# Designing a minibinder against a PepSY domain-containing protein from Stappiaceae

Target sequence: MTHSKTCRSVQTGLLASSILIGTGAVAIAQIQTGDTVGTSVSQIAHKLETSGYDIREIEVKNNRIEVDVLLDGTKLEIKVDPRSGEVIRVEID

Starting binder: GDFRASFRVPRSRRAREFLYDFLGNVLEAARRSKRAARRQMERYREEIRENIEEIRNFIRSPESRRRLLEFLFGDEEEAEEFYREFFGDD

In silico complex, binder last:
Amino acid sequence: MTHSKTCRSVQTGLLASSILIGTGAVAIAQIQTGDTVGTSVSQIAHKLETSGYDIREIEVKNNRIEVDVLLDGTKLEIKVDPRSGEVIRVEID
Amino acid sequence: GDFRASFRVPRSRRAREFLYDFLGNVLEAARRSKRAARRQMERYREEIRENIEEIRNFIRSPESRRRLLEFLFGDEEEAEEFYREFFGDD
């Protein structure tokens, strides 16, 4: 069972391991518009961190939570609707 | 005026856990009622005092701190009293 995308997406470290041992884990490869990430800062933060994002800043507004993250050196802004818990938009910085 | 607060996420795992726990519990309580928010702020008072330097780091501006406190307490006088106690020297 793989924990990540179907191809190698990480450039750091040449992992010679060619064996992916099956587990019960489901990996979320990439957060996109429409994905459910959570309705609270805590839920959203844990979801993003377990998905491989390095969270830099969180902005909380009345009807939106906006998260500035790094993924593979790229700065992104993820906008979340806290009522539905869904990602509204992902923007590259 | 809409509520807006920006938080710089700290590198330390302990500080991140405090930030996420604080925001998750306090903001959730504030959504229910101002009385609930006050109870959570009192519960966190000592922990806030112990971690004040980390709090200064993740709530970057005096304006953001004041707006957050005004939102949480729902009373400008109480928010200012709390601000003076913990953030008196910006």

Every structure here is computed, and every outcome rests on how a predicted interface is rated, with nothing measured.

## Step 1: A5F/V9I/R43E

Binder A5 forms a backbone hydrogen bond with target V60. Binder V9 nestles against target I55 through I58 and bonds to the backbone of R56, while binder R43 has no steady partner. What happens when all three change?

Result: The variant ranks far lower than the starting design, which remains the baseline. No reliable complex is predicted, and this step cannot separate the three replacements.

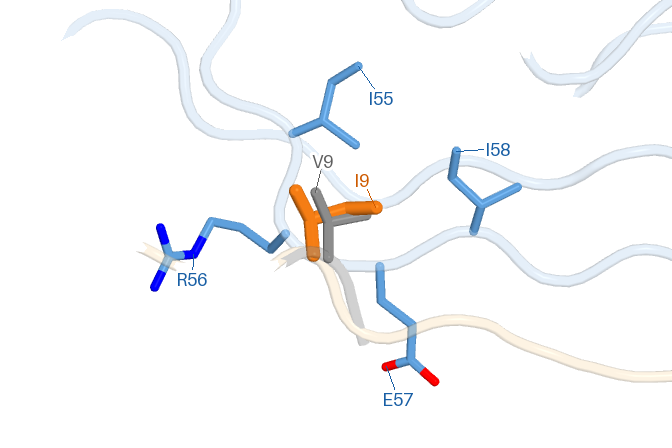
V9I beside target I55 through I58, with the old side chain gray, the new one orange and target residues blue. The close-ups each come from a single predicted structure, whose polar contacts are dashed; the description keeps to bonds found in a majority of the models.

## Step 2: G24S

G24, in the binder's first helix, makes no lasting contact with the target. What does a small hydroxyl side chain do here?

Result: It scores above the baseline, and G24S is carried forward. Serine hydrogen-bonds to the backbone of target V41 and S42, and also to the S42 side chain. Binder Y20 gains contacts with both residues. The hydroxyl probably anchors the binder by satisfying polar groups at the start of the target's helix.

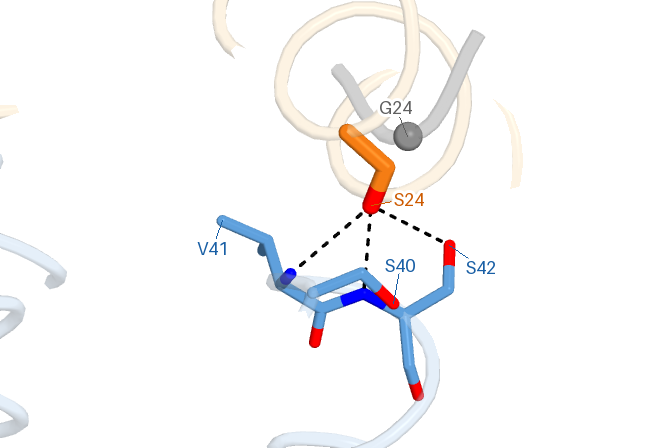
G24S with target S40, V41 and S42.

## Step 3: R4G

Binder R4, in a loop before the strand, lies against target E59 and K61 and forms a salt bridge with E59. How much does its side chain matter?

Result: The ranking is essentially unchanged, and the baseline stays. Glycine only grazes target V60 and K61, and binder F3 loses a hydrogen bond to target N62. Arginine's attraction to E59 may have been offset by the positive K61 nearby.

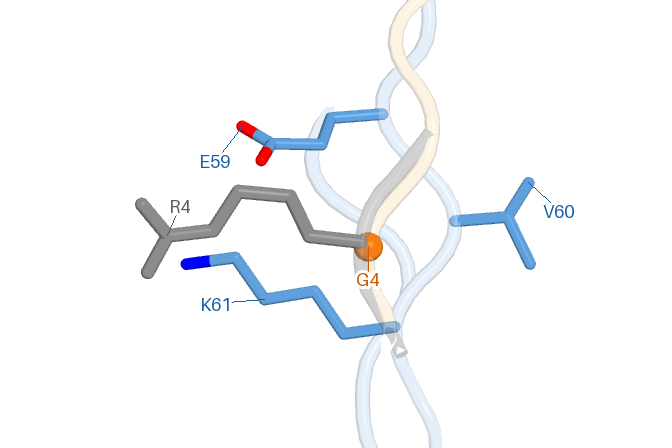
R4G with target E59, V60 and K61.

## Step 4: A5F/S6N/L27Q

In the binder's strand, A5 pairs with target V60 and S6 brushes target E57 through E59. Binder L27 rests on V60 from the first helix. How do an aromatic ring and two amides fare?

Result: The design scores far below the baseline and is dropped, with no dependable placement on the target. Glutamine may be a poor cover for the nonpolar V60, though the other replacements could also be responsible.

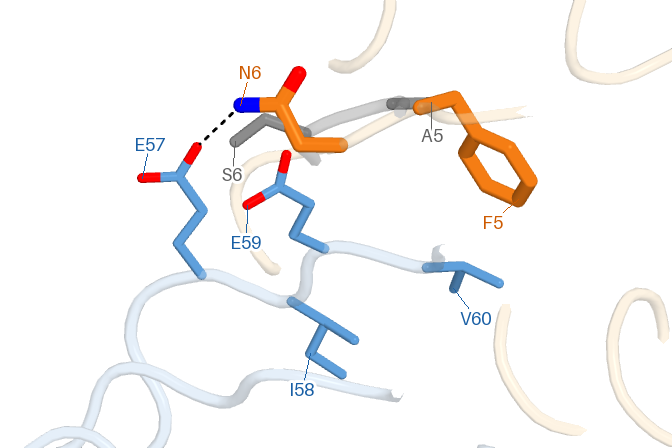
A5F and S6N with target E57 through V60.

## Step 5: F3Y/V9M/S24V

Binder F3 contacts target V60, K61 and N62, V9 sits against target I55 through I58, and S24 bonds to target V41 and S42. What comes of replacing them together?

Result: This variant ranks far lower and is set aside. Its binding mode is uncertain. Valine cannot make serine's side-chain hydrogen bonds, which is one plausible contribution.

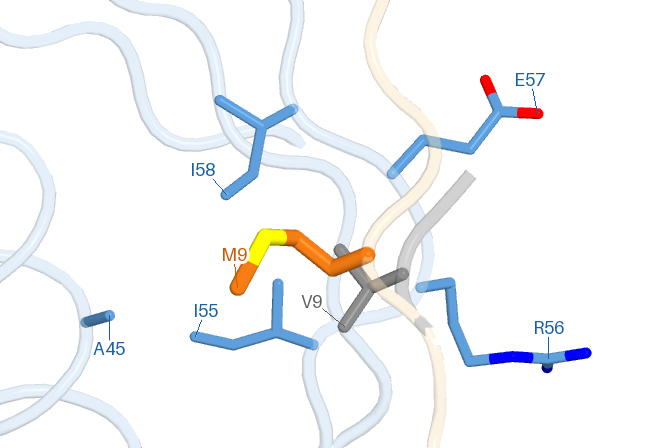
V9M, laid onto the earlier design's pose, with target A45 and I55 through I58.

## Step 6: R8Y/S24L/L27Y

Binder R8 lightly touches target R56 and E57, S24 bonds to target V41 and S42, and L27 meets target V60. How do two tyrosines and a leucine compare?

Result: They score far below the baseline, which stands. The prediction settles on no trustworthy complex. Added bulk at binder positions 24 and 27 might push the helix away, but neither replacement is tested alone.

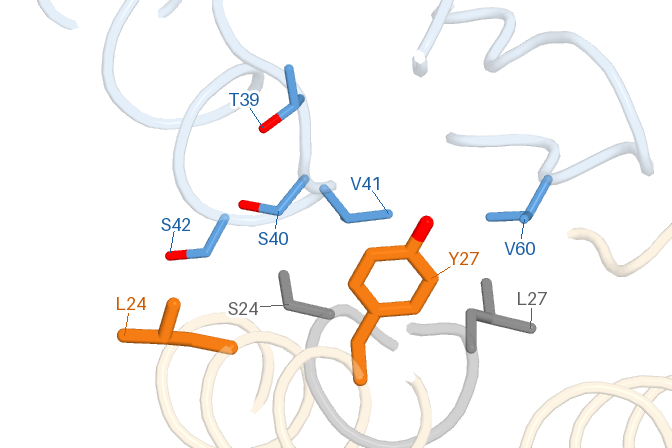
S24L and L27Y with target T39 through S42 and V60.

## Step 7: A5I/R16Y/L23W

Binder A5 pairs with target V60, R16 forms a salt bridge with target E49, and L23 leans on target V41. What is the effect of a more hydrophobic set?

Result: The baseline holds, as the variant ranks far lower and cannot be placed with confidence. Tyrosine gives up the charge pairing and tryptophan may crowd V41, although their shares are unknown.

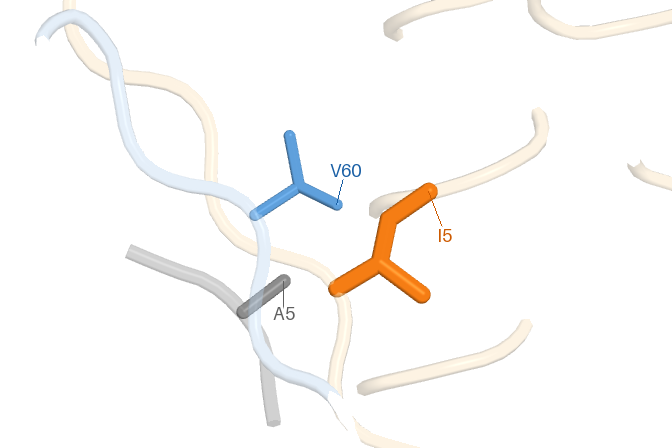
A5I with target V60.

## Step 8: D2T/A5K/R31I

Binder D2 skims target N62, A5 bonds to the backbone of target V60, and R31 lies against target P82. Where does this mix of charge changes land?

Result: It scores about level with the baseline and is not kept. Binder T2 still skims N62, I31 lightly meets target V60 through N62, and K5 preserves the backbone bond. Elsewhere, binder S6, L23 and E28 gain contacts while Y20 loses target V41. Position 5 seems able to hold a long, flexible side chain, since its bond uses the main chain.

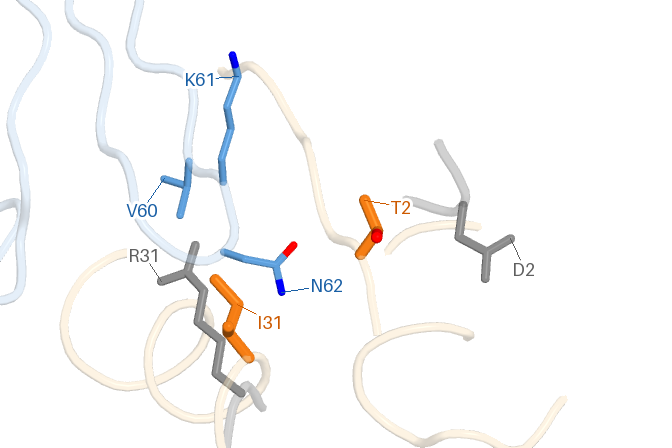
R31I and D2T with target V60, K61 and N62, the old binder laid onto the new pose.

## Step 9: F7I/V9W/L27K

Binder F7 pairs with the backbone of target I58 and, like L27, covers target V60. Binder V9 fits against target I55 through I58. What follows from reshaping these nonpolar contacts?

Result: A far lower ranking follows, and the variant is discarded. No credible complex emerges. Losing a ring, enlarging V9 and putting a charge beside V60 could each disturb the fit.

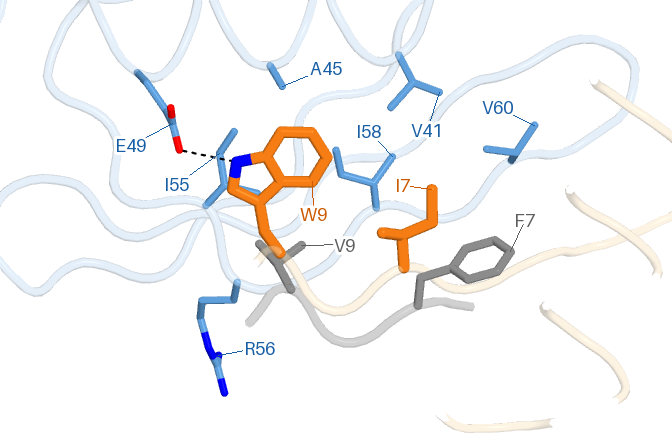
V9W and F7I with target V41, A45, E49, I55, R56, I58 and V60.

## Step 10: F3S/R13I/L23V

Binder F3 contacts target V60 through N62, R13 just reaches target E49, and L23 touches target V41. How does the binder respond to shorter side chains?

Result: It scores far below the baseline, so nothing carries forward. The predicted docking is unreliable. Reduced nonpolar coverage from binder positions 3 and 23 is a possible cause.

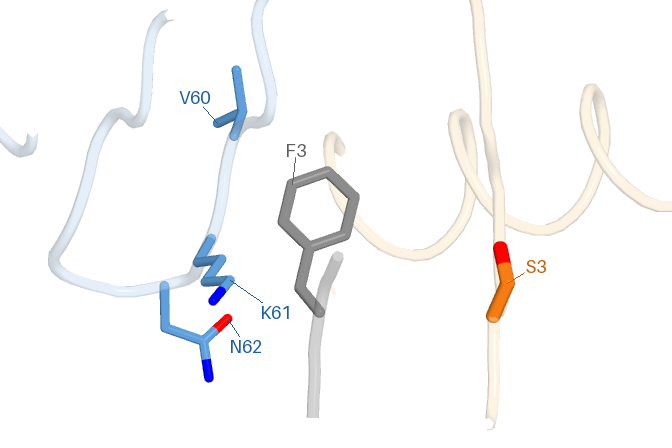
F3S, laid onto the earlier design's pose, with target V60, K61 and N62.

## Step 11: S6D/L23V/S24V

Binder S6 lies loosely along target E57 through E59, while L23 and S24 meet target V41, with S24 also bonding to S42. What do an aspartate and two valines bring?

Result: The variant ranks far lower, lacks a convincing pose and is dropped. Aspartate would face two target glutamates and valine removes the hydroxyl at position 24, so repulsion and lost hydrogen bonds may both contribute.

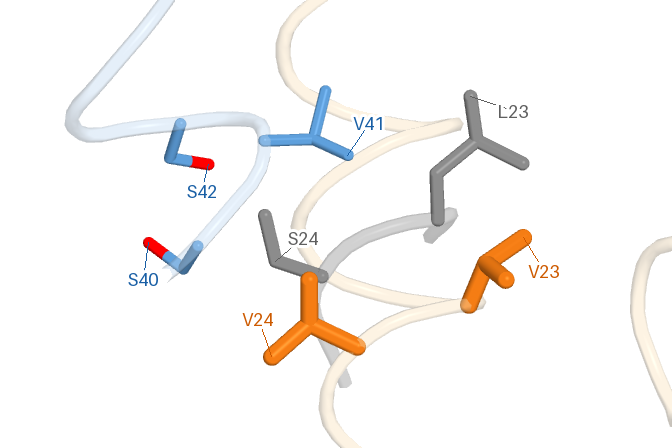
S24V and L23V, laid onto the earlier design's pose, with target S40, V41 and S42.

## Step 12: V9I

Binder V9, just past the strand, fits against target I55 through I58 and bonds to the R56 backbone. What difference does one extra carbon make?

Result: Isoleucine scores far below the baseline, and valine stays. Even this lone replacement leaves no dependable complex, which suggests a tightly shaped site. It could be enough to account for step 1.

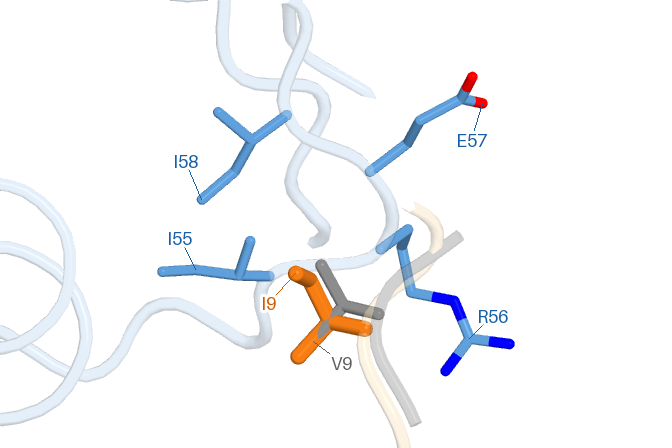
V9I with target I55 through I58.

## Step 13: R31E

R31, in the binder's first helix, rests against target P82. What happens when its charge is reversed?

Result: The design ranks far lower and is not retained. Glutamate finds no steady partner. Binder Y20 loses target V41 and S24 loses its bond to the target S42 side chain, although binder R16 gains a salt bridge with target D54. Isoleucine was tolerated in step 8, so the negative charge is a likelier cause than the absence of arginine.

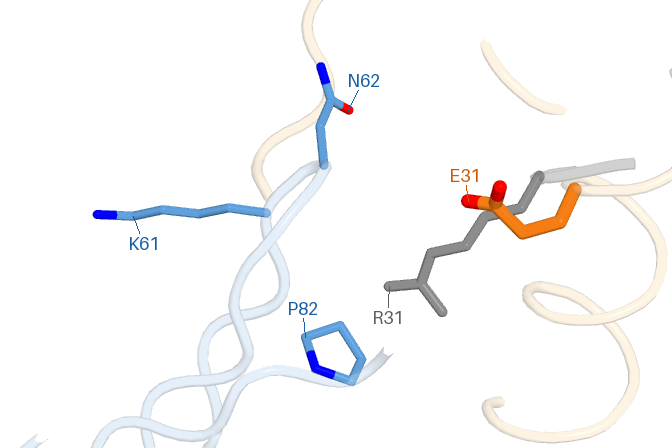
R31E with target K61, N62 and P82.

## Step 14: R4G/S6R/E54D

Binder R4 forms a salt bridge with target E59, S6 brushes target E57 through E59, and binder E54 has no steady target contact. What does moving an arginine two places along do?

Result: This variant scores above the baseline, and all three replacements carry forward. Binder R6 forms salt bridges with target E57, E59 and D68. Binder G4 only grazes the target, D54 stays out of contact, and F3 loses its contact with target V60 and a bond to N62. Since R4G alone changed little, arginine meeting the acidic cluster is the likely explanation, though S6R is not isolated.

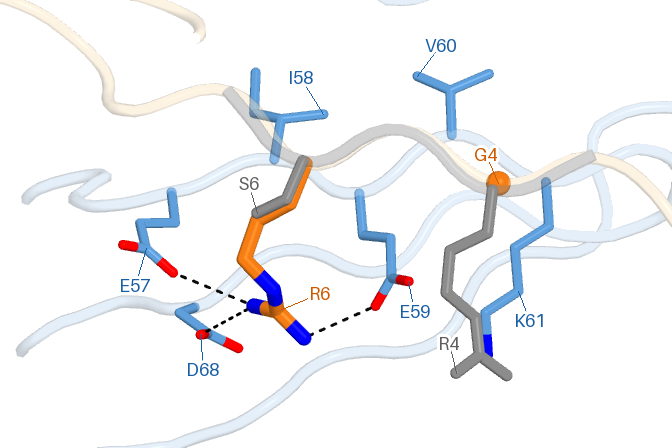
S6R and R4G with target E57 through K61 and D68, the old binder laid onto the new pose.

## Step 15: F7Y

Binder F7 pairs with the backbone of target I58 and covers target V60. How does a hydroxyl on its ring affect the design?

Result: Tyrosine ranks lower, so phenylalanine remains. Both contacts persist and binder Y20 gains one with target S42, so the contacts do not explain the decline. The hydroxyl may be poorly accommodated in nonpolar surroundings.

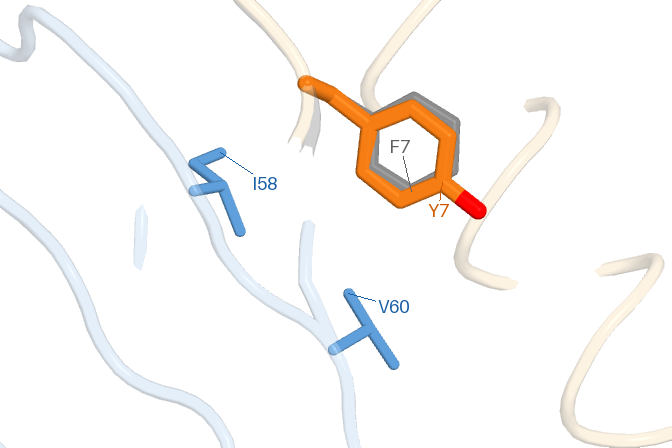
F7Y with target I58 and V60.

## Step 16: V9M

Binder V9 still sits against target I55 through I58. How does a longer, unbranched side chain compare?

Result: Methionine scores below the baseline and is not adopted. It keeps the backbone bond to target R56 but loses E57. Binder Y20 and S24 each lose a hydrogen bond to target S42, despite new bonds from binder R16 and E17 to target I55 and H46. Read alongside V9I, this suggests that extra bulk disturbs the fit, with flexible methionine adapting more easily.

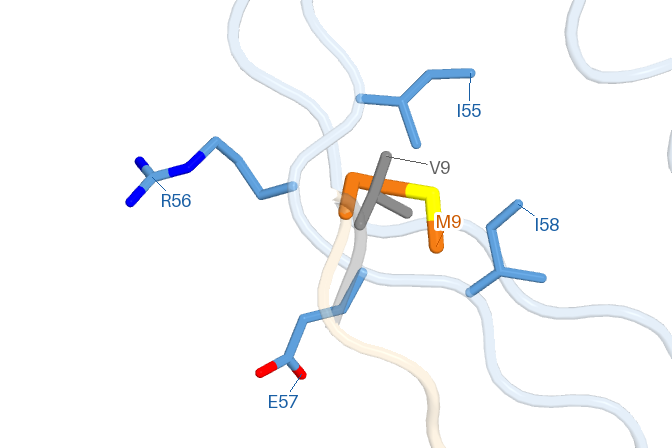
V9M with target I55 through I58.

## Step 17: F7V/R13Q/S24R

Binder F7 contacts target I58 and V60, R13 now has no steady partner, and S24 bonds to target V41 and S42. What comes of shrinking position 7 while lengthening position 24?

Result: The variant ranks far lower, and the baseline is unchanged. Its position on the target is unresolved. Losing the ring or the compact hydroxyl could be responsible.

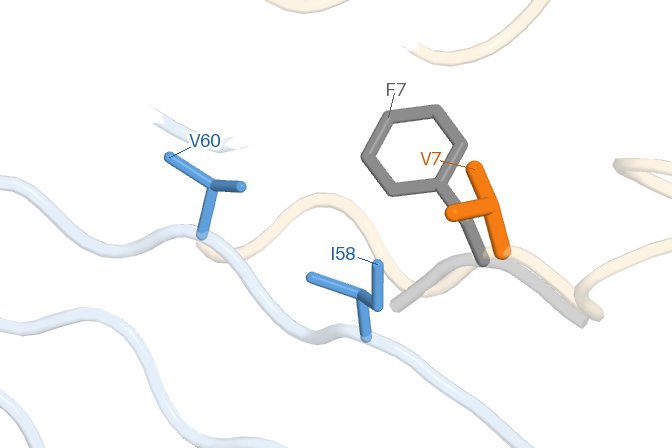
F7V with target I58 and V60.

## Step 18: Q40E/L68F/E70R

Binder Q40 lies in the second helix, and L68 and E70 in the third. None has a steady target contact. Do replacements here matter?

Result: Together they score above the baseline and are kept. The new side chains also stay off the target, while binder F3 gains contact with target N62. The contacts explain little; an effect on the binder's own fold is possible.

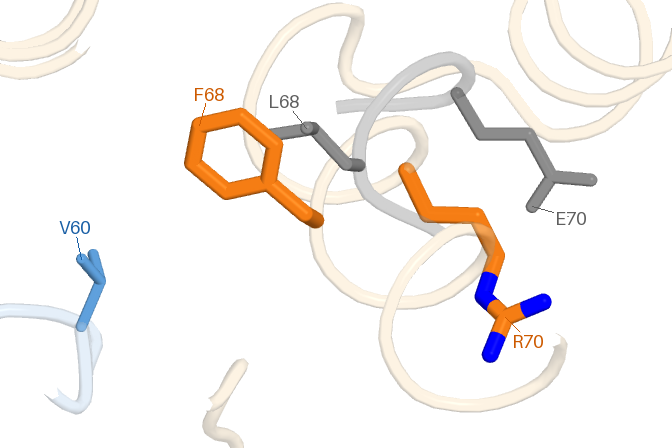
L68F and E70R, with target V60 drawn.

## The final design

The best design carries R4G/S6R/G24S/Q40E/E54D/L68F/E70R. It ranks far higher than the start, and its interface is predicted with confidence.

Final binder: GDFGARFRVPRSRRAREFLYDFLSNVLEAARRSKRAARREMERYREEIRENIEDIRNFIRSPESRRRFLRFLFGDEEEAEEFYREFFGDD

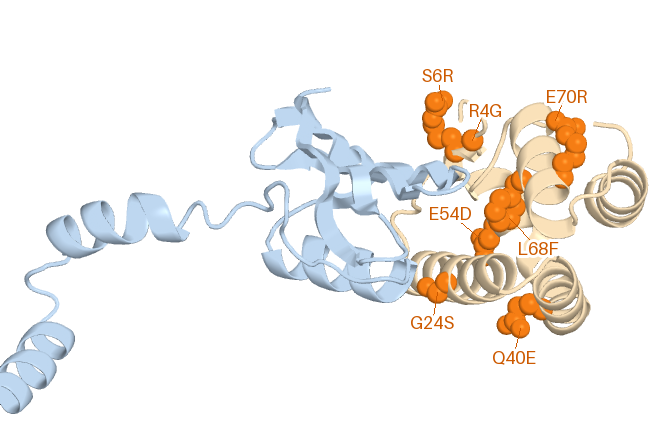
The final complex, with the target pale blue, the binder pale orange and side chains that differ from the start as orange spheres.

## What this target wants

The predictions favor a binder that pairs with the target's strand, using the backbones of positions 5, 7 and 9 to meet target V60, I58 and R56. Phenylalanine is preferred at binder position 7 and compact valine at 9. Arginine at 6 appears well suited to target E57 and E59, while the side chain at 4 is dispensable.

On the binder's first helix, the predictions favor serine at 24 for hydrogen bonds to target V41 and S42. The best design also keeps leucines at 23 and 27 against target V41 and V60, Y20 along the target's helix, and R16 paired with target E49, though none of these is tested alone.

The clearest things to avoid are larger side chains at binder position 9, tyrosine at 7 and glutamate at 31. Nonpolar or bulky residues at 24 and polar ones at 27 also look unfavorable, but that evidence comes only from combined replacements.